# Mutating an antibody Fv against an EAL domain-containing protein

The starting design is an antibody Fv whose heavy chain (HC) and light chain (LC) sit against the strands of an EAL domain-containing protein from Planococcaceae. Structures and binding effects alike are computed, not measured, and may be mistaken.

Target, possibly a single domain: MRKLFQTGSSVTIEDFSSLRINGPYALLKLGPDFAIISSGEYRIEAIGTDLTVETLSEEVAVFTFTSITAMNVTTGAEKEALHDA

Starting design: VH: QVQLVQSGAEVKKPGASVKVSCKASGYTFTDYAIHWVRQAPGQGLEWMGYILIEYDYSKYHQNFKDRVTMTRDTSISTAYMELSRLRSDDTAVYYCARSSLTDTPSDEFGYWGQGTTVTVSS VL: DIVMSQSPSSLSASVGDRVTITCKSSQSLYESPDKKTDLAWYQQKPGKSPKLLIYWDSTLKSGVPDRFSGSGSGTDFTLTISSLQPEDFATYYCQQAYRLWTFGQGTKLEIK

Predicted structure:
């Protein structure tokens, strides 16, 4: 019997230099040293140095930095949930 | 200088498809994204999606994702938007617009095509 | 989607008047990495494509007359025309670029 893969999104950081997003996403901004991505209700802001885009496919994004120095993960749904019930 | 020149007006019947072209000049085509925005008669602007040219990566607004395809041909610096299964409420002017997706001053929609009128009538 | 609500829907004004158009977003448009507010204003004349006036809520696009100005906070934004000219007859749109892209419904400015 084979297990089905989980169909949810994931965000993985490797060696504090590689960022991988699996699952549906949208690239919102791309600078020389940062990327901003949305995945589901989450906004992911990754900051580092010397960003390189390795992969941008339909459901996989991979970014490499010389190093990642900050990462902020926030949700618009938290704010909307307080008001929308 | 930066120019986006679109294909000419189209008249289509319901159920058909339309493919609008947007030819870019005056800049490095692969460095930017092309967005598609439409405007029905007497109505506001409606964002449909974008294509990031270098990576052939597209993102569509949920309202169009089952009917729209955005492509490009880098050899002739041209982006395309194809909308299928047309209906009368798809009658609109369709615009292409450039963005850089960076934090540079022109990362919003600083350059627009002239628009392509698509009329869907029986 | 982030909802962008403009007011008024239309107004009439005379040449030389000071005009104010407002736009409200359903959530903050401030983004941390670049410390900018992802709001733009466009002018559209009948039969023409939109023209960018202001980006980052208050930065004037090069070549746009300085009678246009923008201001705002994270959710409340204002476009001001300090002395209305005949060529300013148009429809004005705000637009967010914080999470994908959404336009306000437009404000039609008629000059009397």
């Amino acid at each position: 019997m084979r297990k089905l893969f989980q169909t949810g999104s994931s965000v993985t950081i490797e060696d504090f230099s590689s960022l991988r997003i699996n699952g549906p996403y949208a690239l919102l901004k791309l600078g020389p040293d940062f990327a901003i991505i949305s995945s589901g209700e989450y906004r992911i802001e990754a900051i580092g140095t010397d960003l390189t885009v390795e992969t941008l496919s339909e459901e996989v994004a991979v970014f490499t930095f010389t190093s990642i120095t900050a990462m902020n993960v926030t949700t618009g749904a938290e704010k909307e949930a307080l008001h929308d019930a | 200088q930066v120019q986006l020149v679109q294909s000419g007006a189209e008249v289509k019947k319901p159920g058909a498809s339309v493919k609008v072209s947007c030819k870019a000049s005056g800049y490095t085509f692969t460095d930017y994204a092309i967005h598609w925005v439409r405007q029905a008669p007497g109505q506001g602007l409606e964002w449909m999606g974008y294509i990031l040219i270098e990576y052939d990566y597209s993102k569509y607004h949920q309202n169009f994702k089952d009917r729209v395809t955005m492509t490009r041909d880098t050899s002739i610096s041209t982006a395309y938007m194809e909308l299928s299964r047309l209906r009368s409420d798809d009658t609109a002017v369709y615009y292409c617009a450039r963005s850089s997706l960076t934090d540079t001053p022109s990362d919003e929609f600083g350059y627009w095509g002239q628009g392509t009128t698509v009329t869907v009538s029986s | 989607d982030i909802v962008m609500s403009q007011s008024p829907s239309s107004l009439s004004a005379s040449v030389g008047d000071r005009v104010t158009i407002t736009c409200k977003s359903s959530q903050s448009l401030y983004e941390s990495p670049d410390k900018k507010t992802d709001l733009a204003w466009y002018q559209q004349k009948p039969g023409k494509s939109p023209k960018l006036l202001i980006y980052w809520d208050s930065t004037l696009k090069s070549g746009v007359p300085d009678r246009f100005s923008g201001s705002g906070s994270g959710t409340d934004f204002t476009l001001t025309i300090s002395s209305l000219q005949p060529e300013d007859f148009a429809t004005y749109y705000c637009q967010q670029a914080y999470r994908l892209w959404t336009f306000g419904q437009g404000t039609k400015l008629e000059i009397k």

Numbering is sequential along each chain. HC Y50, Y57 and L101 hydrogen-bond to the target backbone, while HC Y55 rests on target V53 and L56. LC E31, LC D38 and HC D107 form salt bridges with target K29, and LC E31 and Y98 engage target R43. Each mutant is compared with the reference, the best design so far.

## HC L101Y and E108W

The HC changes L to Y at position 101 and E to W at position 108. L101 shares a backbone hydrogen bond with target L30; E108 has no stable contact. In the prediction, the pair appears to compromise binding severely. No reliable pose emerges, so crowding by the larger rings is only a guess.

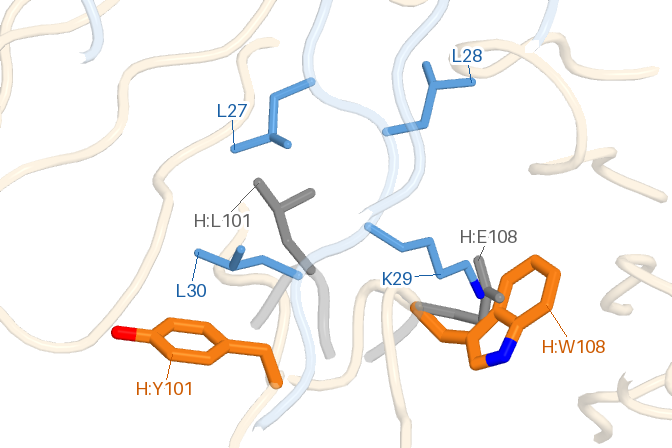
HC L101Y and E108W are overlaid on the reference pose near target L27 to L30, with old side chains gray, new ones orange and target residues blue. Throughout, dashed lines are the polar contacts of just the one model drawn; the text counts only contacts that most of the models share.

## LC E31D

E to D at LC position 31 shortens an acid that touches target I36 and bridges to K29 and R43. The modelled complex is likely no different in strength from the reference. Aspartate keeps only the R43 salt bridge, which may suffice.

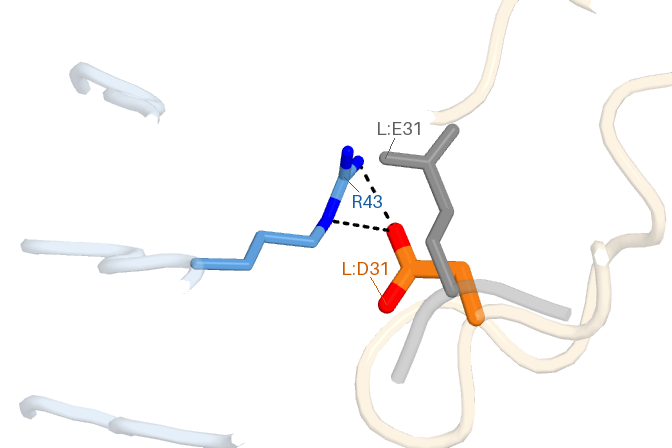
LC E31D is shown beside target R43, with the reference overlaid on the new pose.

## HC Y55K and LC R99L

Y to K at HC position 55 accompanies R to L at LC position 99. The tyrosine contacts target V53 and L56; the arginine bonds to the backbone of target G40 and E41. This mutant is predicted to be an equally good binder. Lysine retains L56, while leucine only grazes the target. New contacts, from HC D103 to target L30 and LC D34 to target F34, may offset the losses.

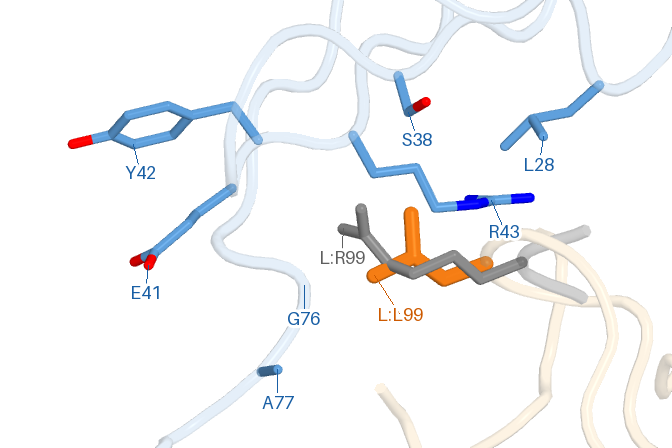
LC R99L is shown with target residues including L28, S38 and E41.

## LC S28T

S to T at LC position 28 alters a residue that brushes target K79. The computed binding is likely on par with the reference. Threonine makes no lasting contact, suggesting a peripheral position, although HC Y57 gains a hydrogen bond to the target L27 backbone.

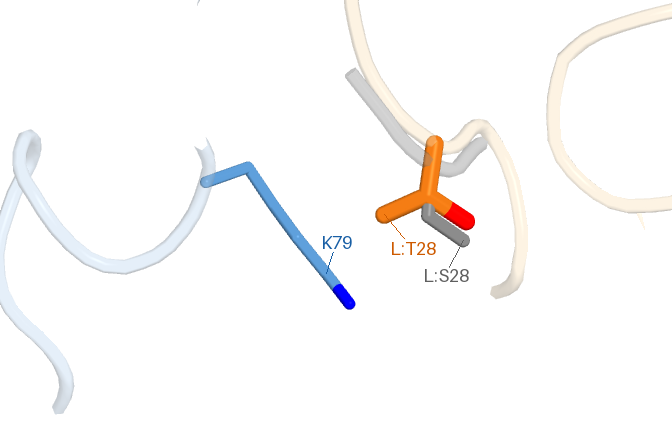
LC S28T is shown near target K79.

## LC D34T

D to T at LC position 34 removes a charge that lightly touches target K29 and F34. On this prediction, the mutation would make binding stronger, and the mutant becomes the reference. Threonine has no persistent contact here; HC Y57 gains the target L27 backbone bond, and LC P33 leaves target F34. These contacts do not clearly explain the gain.

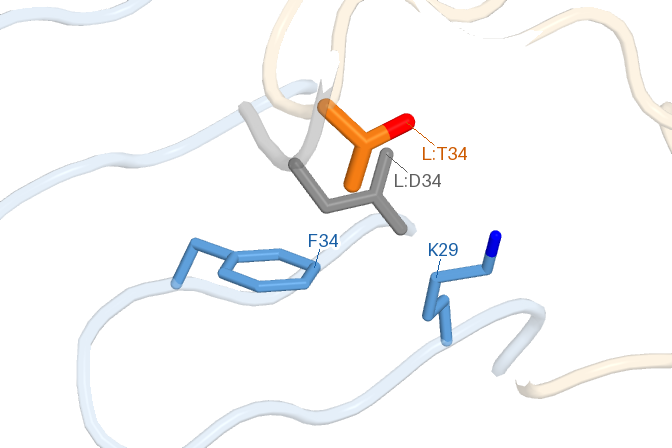
LC D34T is shown with target K29 and F34.

## HC Y50R and T102V

The HC takes Y to R at position 50 and T to V at position 102. Y50 bonds to the target L27 backbone, and T102 skims target L30 and G31. According to the model, the pair likely diminishes binding. Arginine preserves the bond and valine still skims L30. Trading a ring for a charge may be costly, but neither mutation is tested alone.

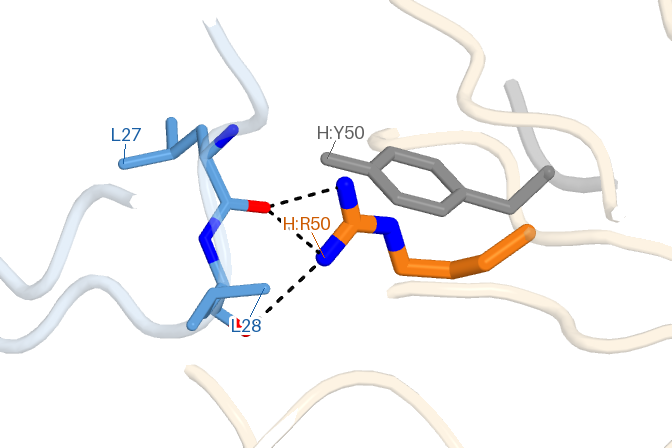
HC Y50R is shown with target L27 and L28.

## HC T102W and S106Y

T to W at HC position 102, beside target L30 and G31, joins S to Y at HC position 106, which lacks a partner. In the prediction, these mutations appear to compromise binding. Tryptophan lies against L30 and G31, while tyrosine remains unengaged. Despite gains elsewhere, HC Y57 loses its bond to target L27 and LC E31 its bridge to target K29, perhaps outweighing the added packing.

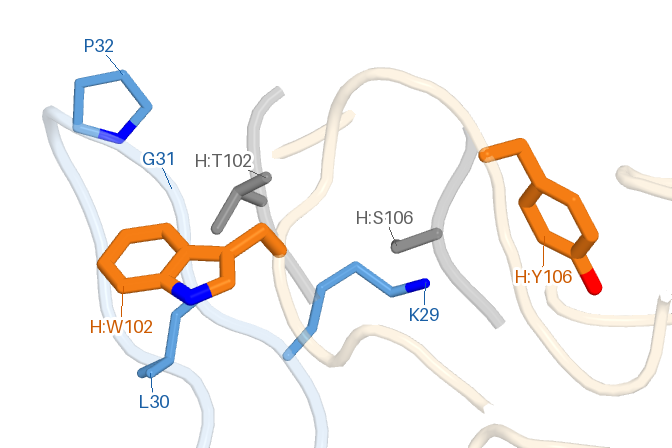
HC T102W and S106Y are shown with target K29 to P32.

## LC E31F

E to F at LC position 31 replaces the acid paired with target K29 and R43. The modelled complex is likely looser than the reference. Phenylalanine contacts target K29, I36, R43 and E45 but cannot form salt bridges. Since aspartate is tolerated, charge seems more valuable here than bulk.

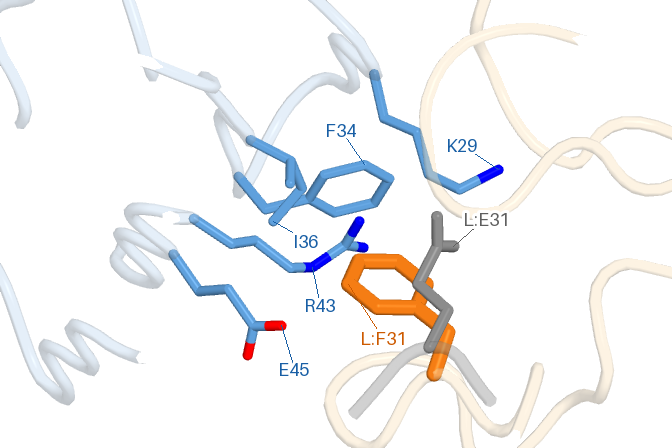
LC E31F is shown with target K29, F34, I36, R43 and E45.

## HC L52E and LC Y30S

L to E at HC position 52 comes with Y to S at LC position 30. The leucine grazes target L27 and L56; the tyrosine has no regular contact. This mutant is predicted to be the weaker binder. Neither new residue engages the target, and LC E31 loses both salt bridges, although LC D38 gains one with target R43. The cost may therefore be indirect.

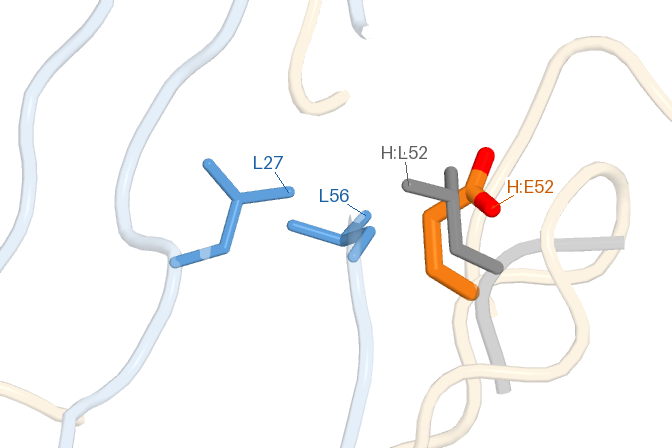
HC L52E is shown with target L27 and L56.

## LC A97S and R99Y

The LC changes A to S at position 97 and R to Y at position 99. Alanine has no stable contact, while arginine bonds to the target G40 backbone and leans on E41. The computed binding is likely tighter, and both mutations enter the reference. The serine backbone hydrogen-bonds to target K29, tyrosine meets target L28, and LC Y98 gains a hydrogen bond to target R43. Polar and hydrophobic contacts may both contribute.

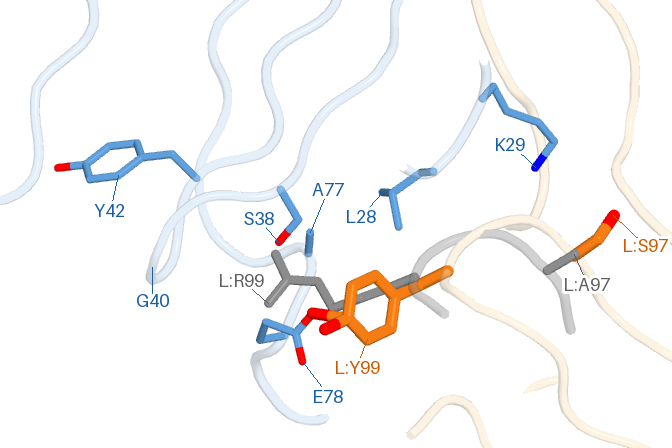
LC A97S and R99Y are shown with target residues including L28, K29 and S38.

## HC L101T and LC E31L

L to T at HC position 101 is paired with E to L at LC position 31. L101 bonds to the target L30 backbone, and E31 bridges to target K29 and R43. On this prediction, the pair would make binding weaker. The pose shifts, threonine disengages, and the new leucine merely rests against target K29 and I36. Losing polar anchors on both chains is a plausible cause.

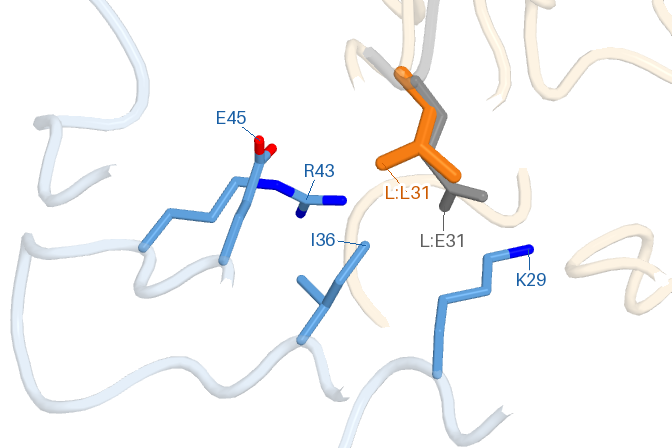
LC E31L is shown with target K29, I36, R43 and E45.

## HC S58R

S to R at HC position 58 changes a residue with no consistent target contact. According to the model, it likely enhances binding, and the mutant becomes the reference. Arginine finds no steady partner either, leaving the gain unexplained.

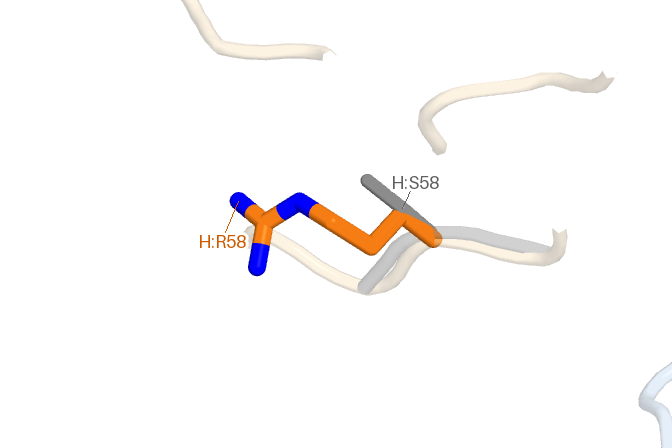
HC S58R is shown with no target residue close enough to draw.

## HC Y57F and LC Y99S

Y to F at HC position 57 accompanies Y to S at LC position 99. Y57 contacts target Y25, L27 and L56 and bonds to the L27 backbone; Y99 covers target L28, S38 and E78. In the prediction, the pair appears to compromise binding. Phenylalanine keeps Y25 and L56 but loses the hydrogen bond, and serine scarcely reaches the target. Either the missing hydroxyl or the missing ring could be responsible.

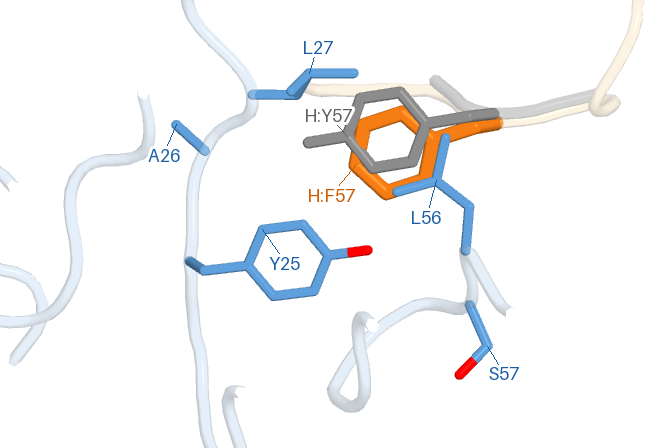
HC Y57F is shown with target residues including Y25, L27 and L56.

## HC D107S

D to S at HC position 107 removes an acid that now only brushes target K29. The modelled complex is likely no different in strength. Serine hydrogen-bonds to K29, and the backbone bond with target L30 passes from HC L101 to HC T104, apparently an even exchange.

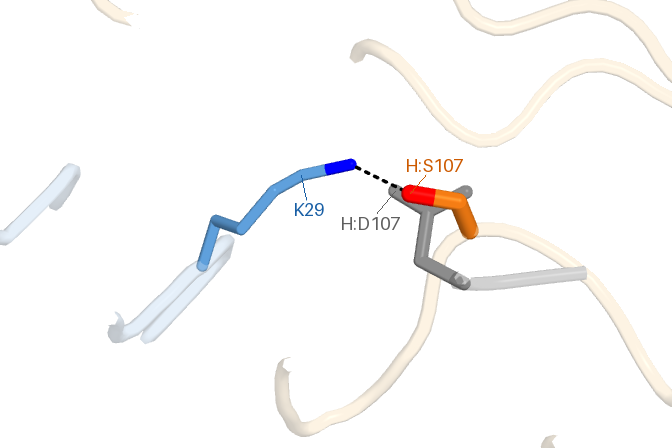
HC D107S is shown with target K29.

## HC L101M and LC D38E

L to M at HC position 101 joins D to E at LC position 38; the old residues engage target L30 and K29, respectively. This mutant is predicted to bind about as well as the reference. Both interactions survive. Methionine adds packing against target L27 and L28, perhaps balancing the loss of the LC S97 bond to K29.

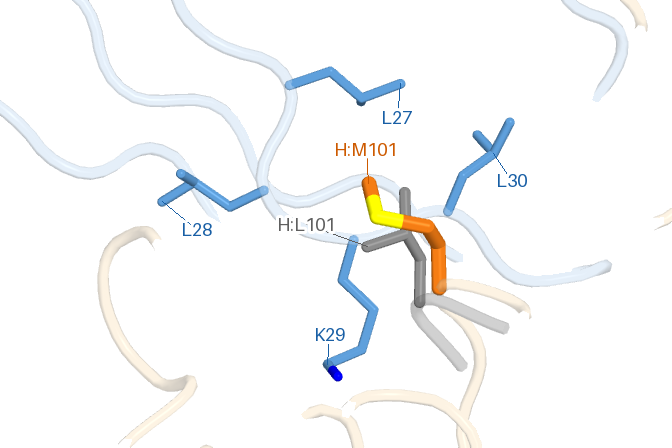
HC L101M is shown with target L27 to L30.

## The final design

The best design carries HC S58R and LC D34T, A97S and R99Y, and is predicted to bind far better than the start.

Final design: VH: QVQLVQSGAEVKKPGASVKVSCKASGYTFTDYAIHWVRQAPGQGLEWMGYILIEYDYRKYHQNFKDRVTMTRDTSISTAYMELSRLRSDDTAVYYCARSSLTDTPSDEFGYWGQGTTVTVSS VL: DIVMSQSPSSLSASVGDRVTITCKSSQSLYESPTKKTDLAWYQQKPGKSPKLLIYWDSTLKSGVPDRFSGSGSGTDFTLTISSLQPEDFATYYCQQSYYLWTFGQGTKLEIK

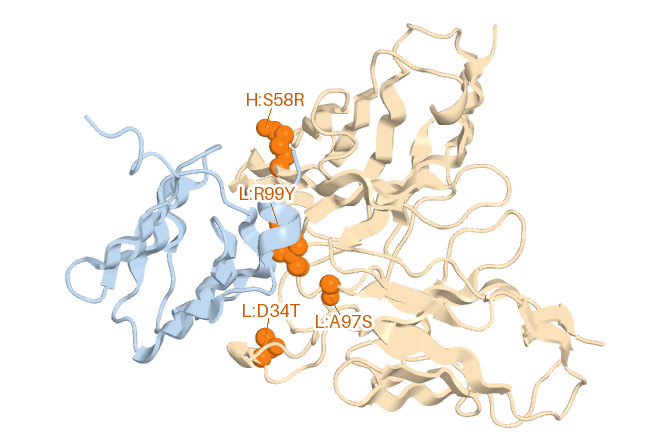
The final complex shows the target in pale blue and the binder in pale orange, with mutated side chains as orange spheres.

## What this target wants

The predictions favor acids at LC 31 and 38 facing the target's basic K29 and R43, supported by LC S97 and Y98. They favor tyrosines at HC 50 and 57 for bonding to the target L27 backbone, and another at LC 99 over target L28, although this evidence comes from paired mutations. Leucine or methionine at HC 101 suits the backbone bond to target L30. Threonine at LC 34 and arginine at HC 58 are also favored, for unclear reasons.

The predictions disfavor a hydrophobic residue at LC 31 and, less certainly, an acid at HC 52 or added large aromatics in the HC loop spanning positions 101 to 108. Extra packing seems a poor trade for the salt bridges and backbone bonds already in place.